Mutating a nanobody against a Streptomyces phosphopantetheine-binding protein

Target, a Streptomyces phosphopantetheine-binding protein (possibly one domain of it): MVAHAPTVTSEMILRLIRSQIPDIFAERPLSEDADLWQAGMDSLSSVAVVVAVEEEYDVEFPDELLTREVFSSAAAISAAVRGLVD

Starting nanobody, numbered sequentially rather than by an antibody scheme: QVQLVESGGGLVQAGGSLRLSCTASGRTSSIAIMAWFRQAPGKERDRVSAINWYDGVTWYHDSVKGRFTISRDNAKNTVYLQMNSLKPEDTAVYYCAASELILADTEEKYKYWGQGTQVTVSS

Backbone model:
């Protein structure tokens, strides 16, 4: 019996980030490992991303996950969301 | 560990000004937000102002907007609160606080606290 893979992917997270801060995608696509803070996400836009992710996946991030490290890339955010929904 | 040391409190007449300083030391690279809280006698401790350490974005409680200004000097690991047009209702112990979280709108989100400095505004 094979367990099904989780549905949350880095690509889904990248689309969500793009909807909130399209400016950081304007010149180049970002990989799932691209550093979002270096790409131009700031403290205001990071809150928009937190809210959008929480609404999309019906989760609430616990405090220990609301860090610069977790929100540094789509891959890190995706991993955090998978931990919350699974 | 992060240690926070406040200074600049005191007694001032209504309409006057004070500038508070808060210097952070220790493992300061973990700080994401610094804030000022205040607690008047018999009241809960409330956030007065905050600044995001890396991008400088600020927040102010409505009761202090236009009168208080938060600023930072990252080279000195120091945050300032310039308090102008002070009123008796600004009388409180003012606390510097720091959080490692990217979203910290309430006091339980702040891990590090200074000792507090008394501000007294007489009429």
């Amino acid at each position: 019996m094979v367990a099904h893979a989780p549905t949350v992917t880095s690509e889904m997270i990248l689309r969500l980030i793009r909807s909130q801060i399209p400016d950081i995608f304007a010149e180049r696509p970002l990989s799932e490992d691209a550093d979002l803070w270096q790409a131009g996400m700031d403290s205001l836009s990071s809150v928009a991303v937190v809210v959008a992710v929480e609404e999309e996946y019906d989760v609430e991030f616990p405090d220990e996950l609301l860090t610069r490290e977790v929100f540094s890339s789509a891959a890190a955010i995706s991993a955090a969301v998978r931990g919350l929904v699974d | 560990q992060v240690q926070l040391v406040e200074s600049g409190g005191g007694l001032v007449q209504a309409g006057g000004s004070l500038r508070l300083s808060c210097t952070a030391s220790g493992r300061t690279s973990s700080i994401a937000i610094m804030a000022w809280f205040r607690q008047a006698p018999g009241k809960e401790r409330d956030r007065v102002s905050a600044i995001n350490w890396y991008d400088g974005v600020t927040w102010y409680h409505d009761s202090v907007k236009g009168r208080f200004t938060i600023s930072r000097d990252n080279a000195k690991n120091t945050v300032y609160l310039q308090m102008n047009s002070l009123k008796p209702e600004d009388t409180a112990v003012y606390y510097c606080a720091a959080s490692e979280l990217i979203l910290a709108d309430t006091e339980e989100k702040y891990k590090y606290w200074g000792q507090g400095t008394q501000v007294t505004v007489s009429s």

All structures here, and all verdicts on binding, are computed rather than measured.

1. K109E replaces the binder's CDR3 Lys109, which rests against the target's Asp63 in a salt bridge. Does it make the nanobody bind better? Prediction: no, it binds far worse. No reliable bound arrangement emerges, plausibly because an attraction has become a repulsion between two acids. The starting sequence remains the working design.

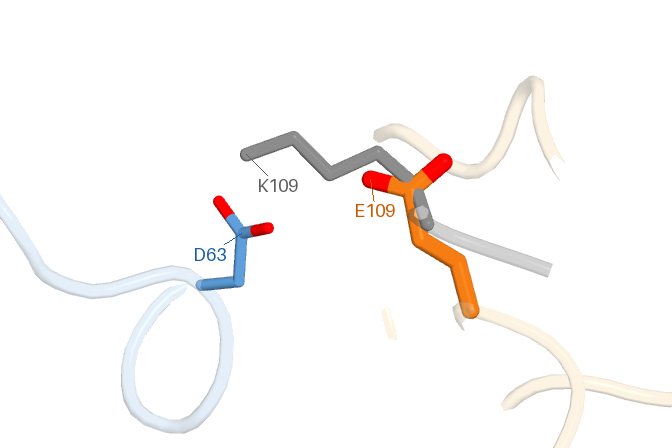
K109E beside target Asp63, with the old side chain gray, the new one orange and target residues blue. Dashes in these pictures mark polar contacts in a single prediction; a bond that most other predictions lack is treated as absent in the text.

2. D55Q+V57F alters CDR2, where Asp55 hydrogen-bonds to the side chain and backbone of target Ser43, close to the like-charged Asp42, and Val57 touches target Leu44. Can this variant out-bind the working design? Prediction: no, it falls far short. The binder cannot be placed with confidence. Lost hydrogen bonds or added bulk could be responsible.

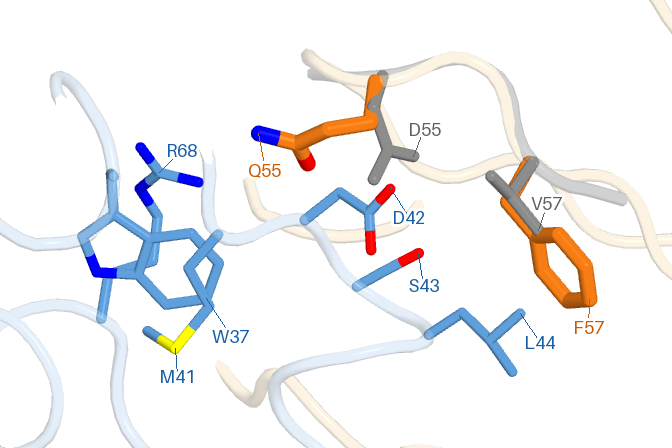
D55Q+V57F with target residues including Asp42, Ser43 and Leu44.

3. K109R exchanges the lysine paired with target Asp63 for arginine. How does it change affinity? Prediction: it probably raises it, and K109R enters the working design. The salt bridge persists, and arginine's broad guanidinium group may meet the carboxylate with better geometry.

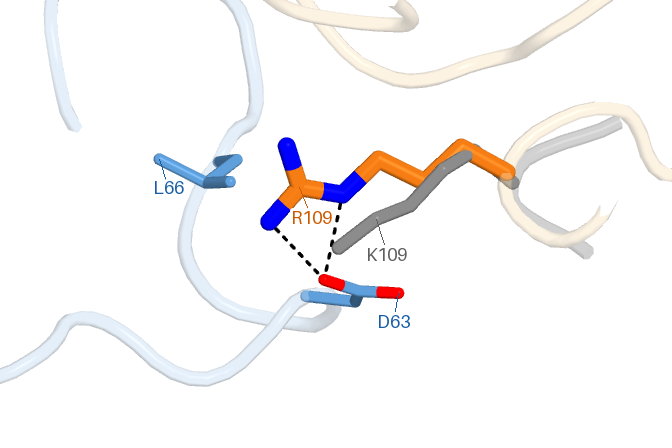
K109R with target Asp63 and Leu66.

4. V57I adds a carbon to the CDR2 valine lying against target Leu44. Is binding diminished? Prediction: no, it is enhanced, and V57I is kept. Ile57 reaches target Asp42 as well as Leu44, suggesting that it covers more surface while preserving valine's branched, nonpolar character.

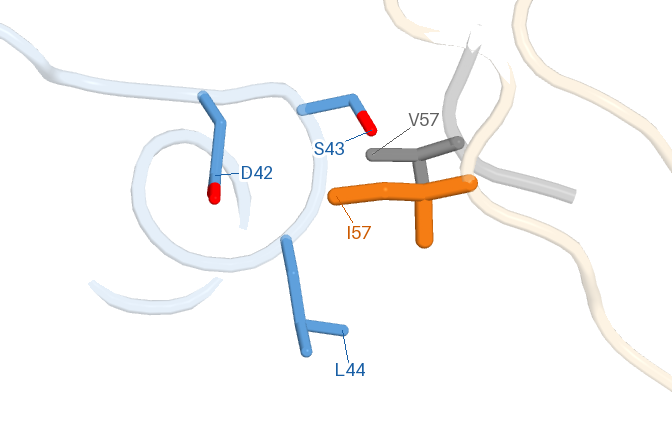
V57I with target Asp42, Ser43 and Leu44.

5. Y54H+I57T changes CDR2's Tyr54, which leans on target Arg68, and Ile57, which contacts target Asp42 and Leu44. Should this variant be a priority to make? Prediction: no, binding falls. His54 still meets Arg68, while Thr57 keeps Leu44, loses Asp42 and hydrogen-bonds to target Ser43. Reduced nonpolar surface may matter, but this pair cannot show which mutation is responsible.

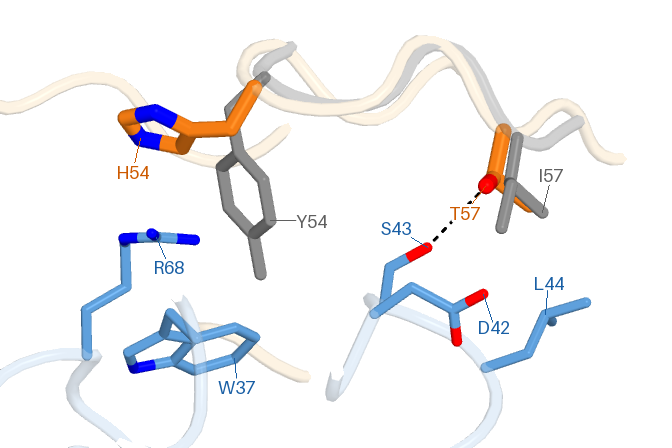
Y54H+I57T with target residues including Asp42, Ser43, Leu44 and Arg68.

6. L101F puts an aromatic ring in place of CDR3's Leu101, which sits against target Asp63. Does it cost any binding? Prediction: yes, a great deal. Phe101 also touches Asp63, so the contacts alone do not explain the loss.

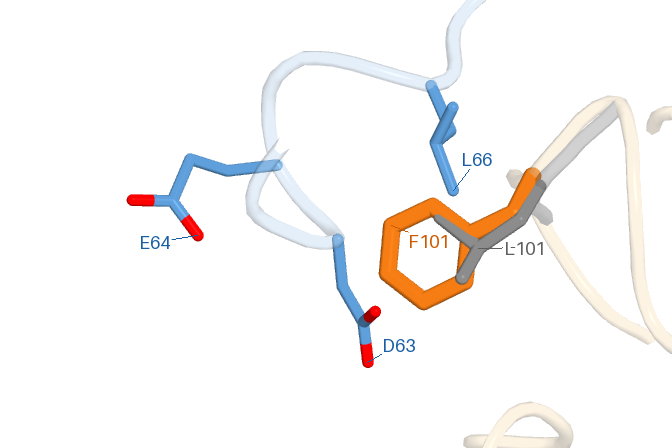
L101F with target Asp63, Glu64 and Leu66.

7. R109V substitutes valine for the arginine salt-bridged to target Asp63. Does the nanobody bind better? Prediction: no, it binds far worse. Val109 only grazes Asp63. Binder Leu103 picks up a contact with target Leu66, apparently too little to offset the missing charge pair.

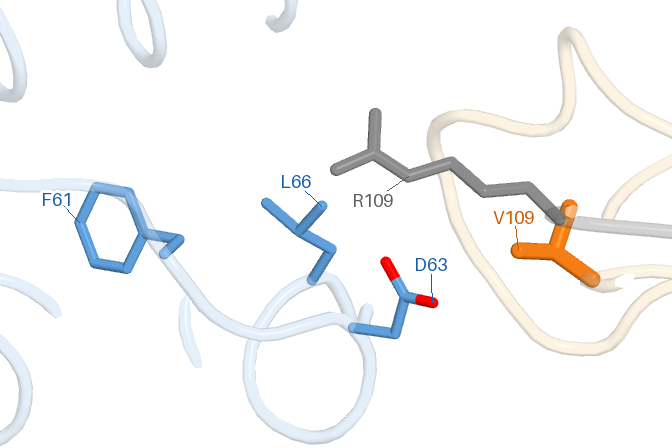
R109V with target Phe61, Asp63 and Leu66.

8. L101W replaces the leucine next to target Asp63 with tryptophan. Can it out-bind the working design? Prediction: no, it falls far short. Trp101 spreads across target Asp63, Glu64 and Thr67, yet touching more residues need not mean fitting better. As with phenylalanine, a bulky ring may disturb how CDR3 sits.

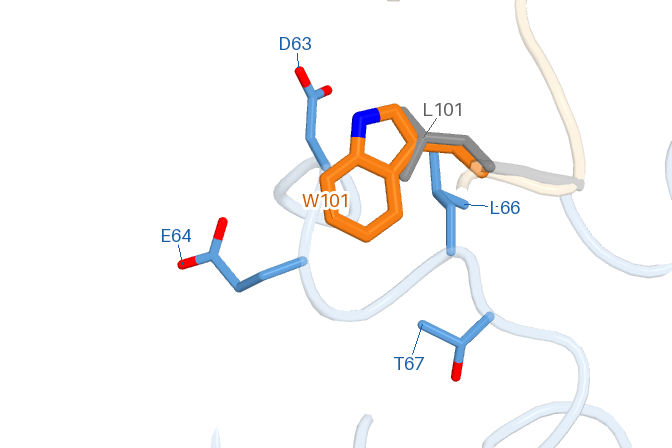
L101W with target Asp63, Glu64, Leu66 and Thr67.

9. L101A trims that same leucine, a neighbour of target Asp63, to a methyl side chain. How does affinity change? Prediction: it probably drops, though less than with the rings. Ala101 touches target Leu66 instead of Asp63, and binder Arg109 also gains contact with Leu66. Leucine's intermediate size seems to suit this space.

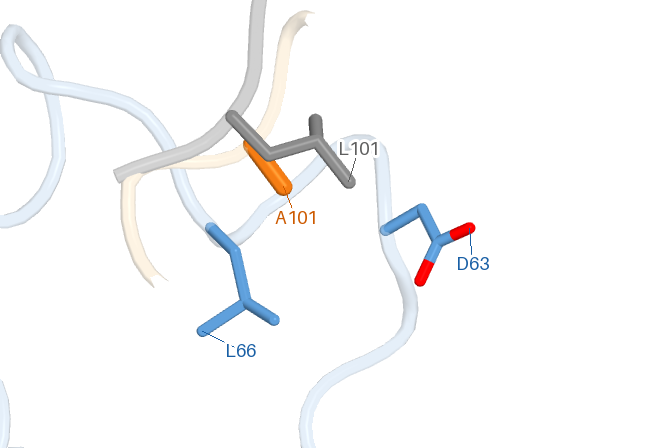
L101A with target Asp63 and Leu66.

10. L103I moves the branch point of CDR3's Leu103, which touches target Val47. Is binding diminished? Prediction: no, it is enhanced, and L103I joins the working design. Ile103 contacts both Val47 and Val50 on a target helix, and binder Arg109 now nestles against its partner Asp63. The new shape probably matches this hydrophobic patch more closely.

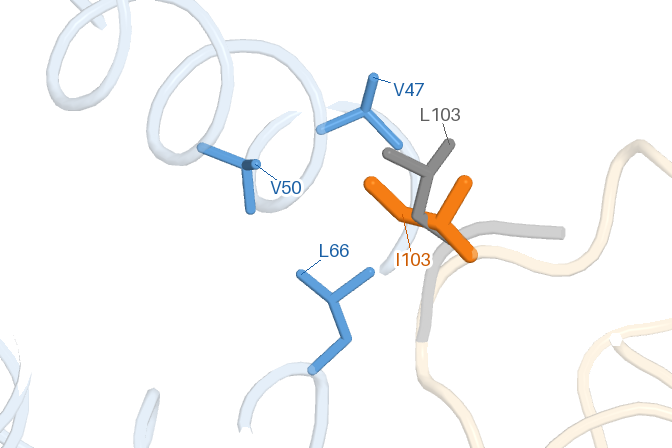
L103I with target Val47, Val50 and Leu66.

11. D55Y+R109Y puts tyrosines in place of binder Asp55, hydrogen-bonded to target Ser43, and binder Arg109, paired with target Asp63. Does this variant deserve priority? Prediction: no, binding falls steeply. The modelled complex has no dependable arrangement. Two polar anchors are replaced together, so their shares of the loss cannot be separated.

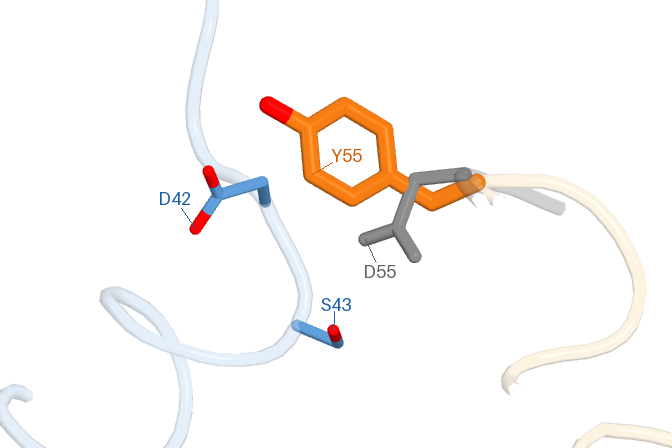
D55Y near target Asp42 and Ser43, with the variant laid onto the earlier design's pose.

12. R109W swaps the arginine that presses on and pairs with target Asp63 for tryptophan. Does it cost anything? Prediction: yes, much binding is lost. Trp109 lies against target Asp63 and Leu66 but cannot form a salt bridge. Together with valine, this suggests that neutral side chains, small or large, are poor substitutes for the positive charge.

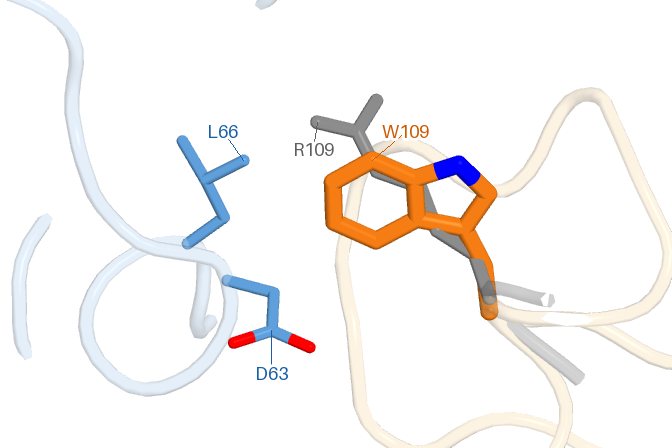
R109W with target Asp63 and Leu66.

13. I57T, now alone, replaces the isoleucine touching target Asp42 and Leu44. Does it improve binding? Prediction: no, the nanobody binds worse. Thr57 again keeps Leu44 and trades the Asp42 contact for a hydrogen bond to target Ser43, which seemingly fails to repay the lost packing. This mutation could account for the decline in variant 5, leaving the effect of Y54H unresolved.

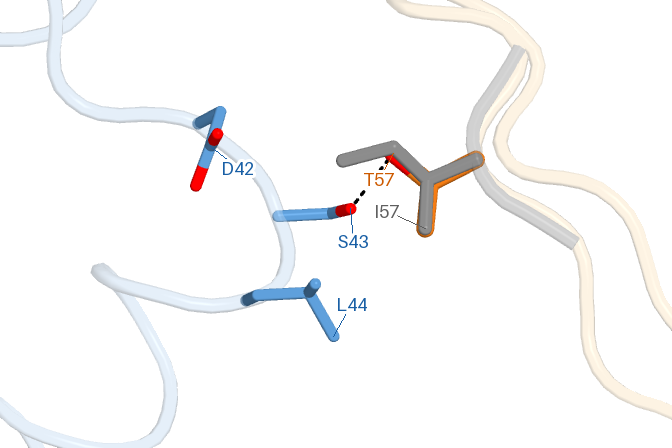
I57T with target Asp42, Ser43 and Leu44.

14. I102A shortens CDR3's Ile102, which nestles among target Trp37, Leu66, Thr67, Arg68 and Phe71 and shares a backbone-to-backbone hydrogen bond with Leu66. Can this variant beat the working design? Prediction: no, it falls far short. No trustworthy binding position emerges. Alanine has the same backbone groups, so the likely cause is an underfilled, largely hydrophobic pocket.

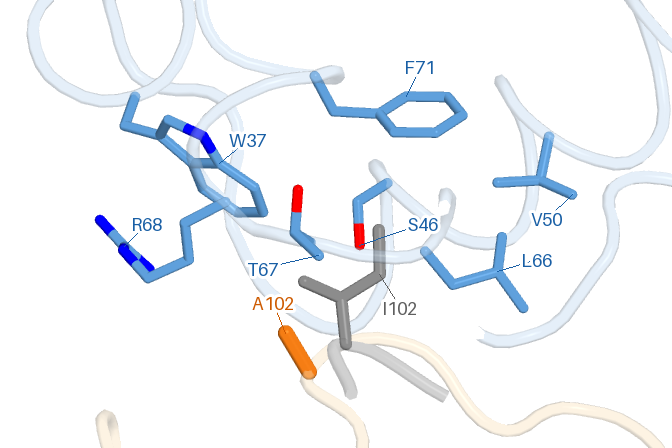
I102A with target residues including Trp37, Leu66 and Phe71.

15. Y54V+I102V places valines at binder Tyr54, against target Arg68, and binder Ile102, in the pocket lined by target Trp37 and Phe71. How does affinity respond? Prediction: it probably drops sharply. Val54 makes no lasting target contact, while Val102 loses Phe71 but keeps its other partners and the backbone hydrogen bond. Either shortening could be to blame.

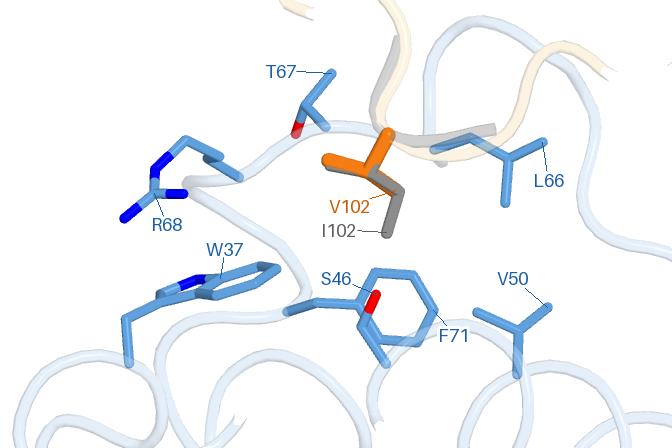
I102V with target residues including Trp37, Leu66, Arg68 and Phe71.

16. A32D+E108A changes Ala32 in CDR1 and Glu108 in CDR3, neither in steady contact with the target. Is binding diminished? Prediction: no, it is enhanced, and both mutations are kept. Asp32 just brushes target Arg68, and Ala108 makes no lasting contact, so contacts explain little. Adding negative charge near Arg68 or removing it from a loop facing target Asp63 might help, but neither mutation is tested alone.

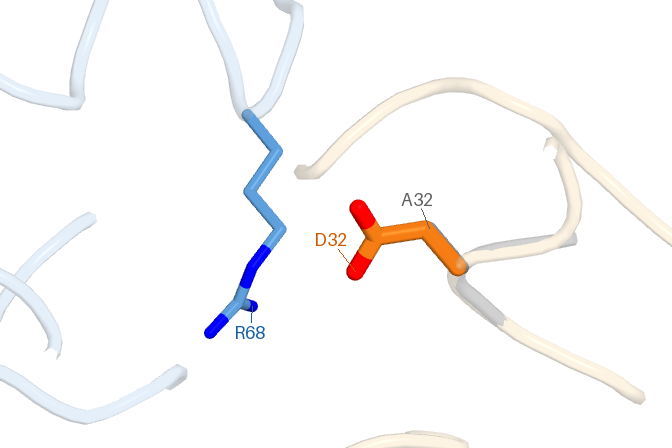
A32D with target Arg68.

17. D55H+I57L replaces binder Asp55, hydrogen-bonded to target Ser43, and binder Ile57, resting on target Asp42 and Leu44. Is this variant worth prioritizing? Prediction: no, binding falls greatly. His55 touches Asp42 and Ser43 without the hydrogen bonds, and Leu57 retains only Leu44. These losses apparently outweigh both the relief of like charges and a new salt bridge from binder Asp32 to target Arg68.

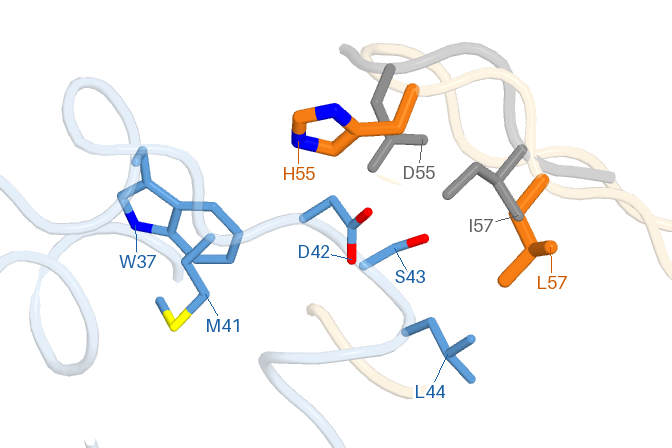
D55H+I57L with target residues including Asp42, Ser43 and Leu44.

18. I102S substitutes serine for the isoleucine held among target Trp37, Leu66, Phe71 and their neighbours. Is there a cost in binding? Prediction: yes, a large one. As with alanine, the binder's placement becomes uncertain. A small polar side chain probably cannot fill this greasy pocket.

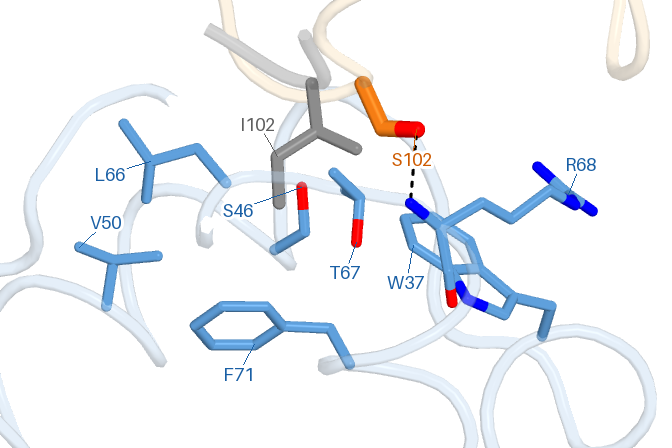
I102S with target residues including Trp37, Leu66 and Phe71.

19. L101K puts a positive charge where binder Leu101 meets target Asp63. Does it make the nanobody bind better? Prediction: no, it binds worse. Lys101 touches Asp63 and hydrogen-bonds to its backbone, but forms no salt bridge. That may be too little reward for restraining a flexible, charged chain and partly removing it from water.

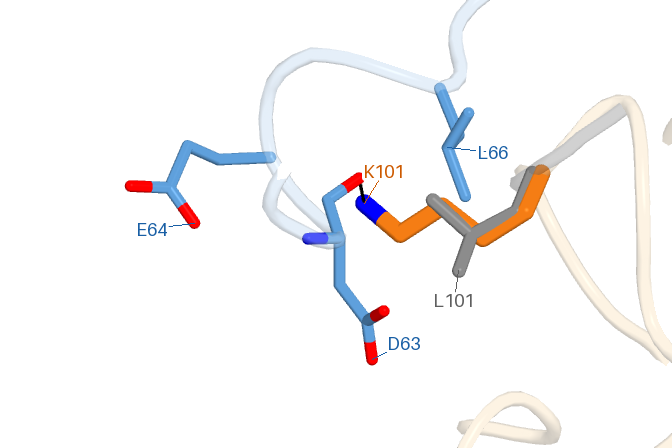
L101K with target Asp63, Glu64 and Leu66.

The best design overall carries A32D+V57I+L103I+E108A+K109R. Its interface is confidently modelled, and it is predicted to bind far better than the start.

Final sequence: QVQLVESGGGLVQAGGSLRLSCTASGRTSSIDIMAWFRQAPGKERDRVSAINWYDGITWYHDSVKGRFTISRDNAKNTVYLQMNSLKPEDTAVYYCAASELIIADTEARYKYWGQGTQVTVSS

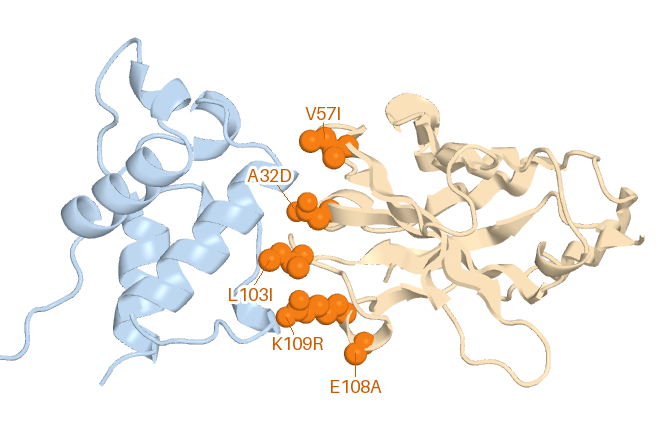
The final complex, with the target pale blue, the binder pale orange and side chains that differ from the start as orange spheres.

Against this target, the predictions favor a CDR3 that combines aliphatic packing with a charge pair. Binder Ile102 fills the pocket around target Trp37, Leu66 and Phe71, and binder Ile103 covers target Val47 and Val50. Beside target Asp63, the binder does best with a medium-sized leucine at 101 and a positive charge at 109, preferably arginine.

In CDR2, they favor Ile57 against target Asp42 and Leu44. They also support keeping Asp55 for its hydrogen bonds to target Ser43 and Tyr54 against target Arg68, although those two are only ever changed alongside other positions. Binder Asp32 and Ala108 are favored as a pair.

The choices to avoid are small residues at 102, aromatic rings, alanine or lysine at 101, acidic or neutral residues at 109, and threonine at 57. In these models, an extra contact or hydrogen bond does not appear to make up for poorer fit or the loss of the salt bridge to target Asp63.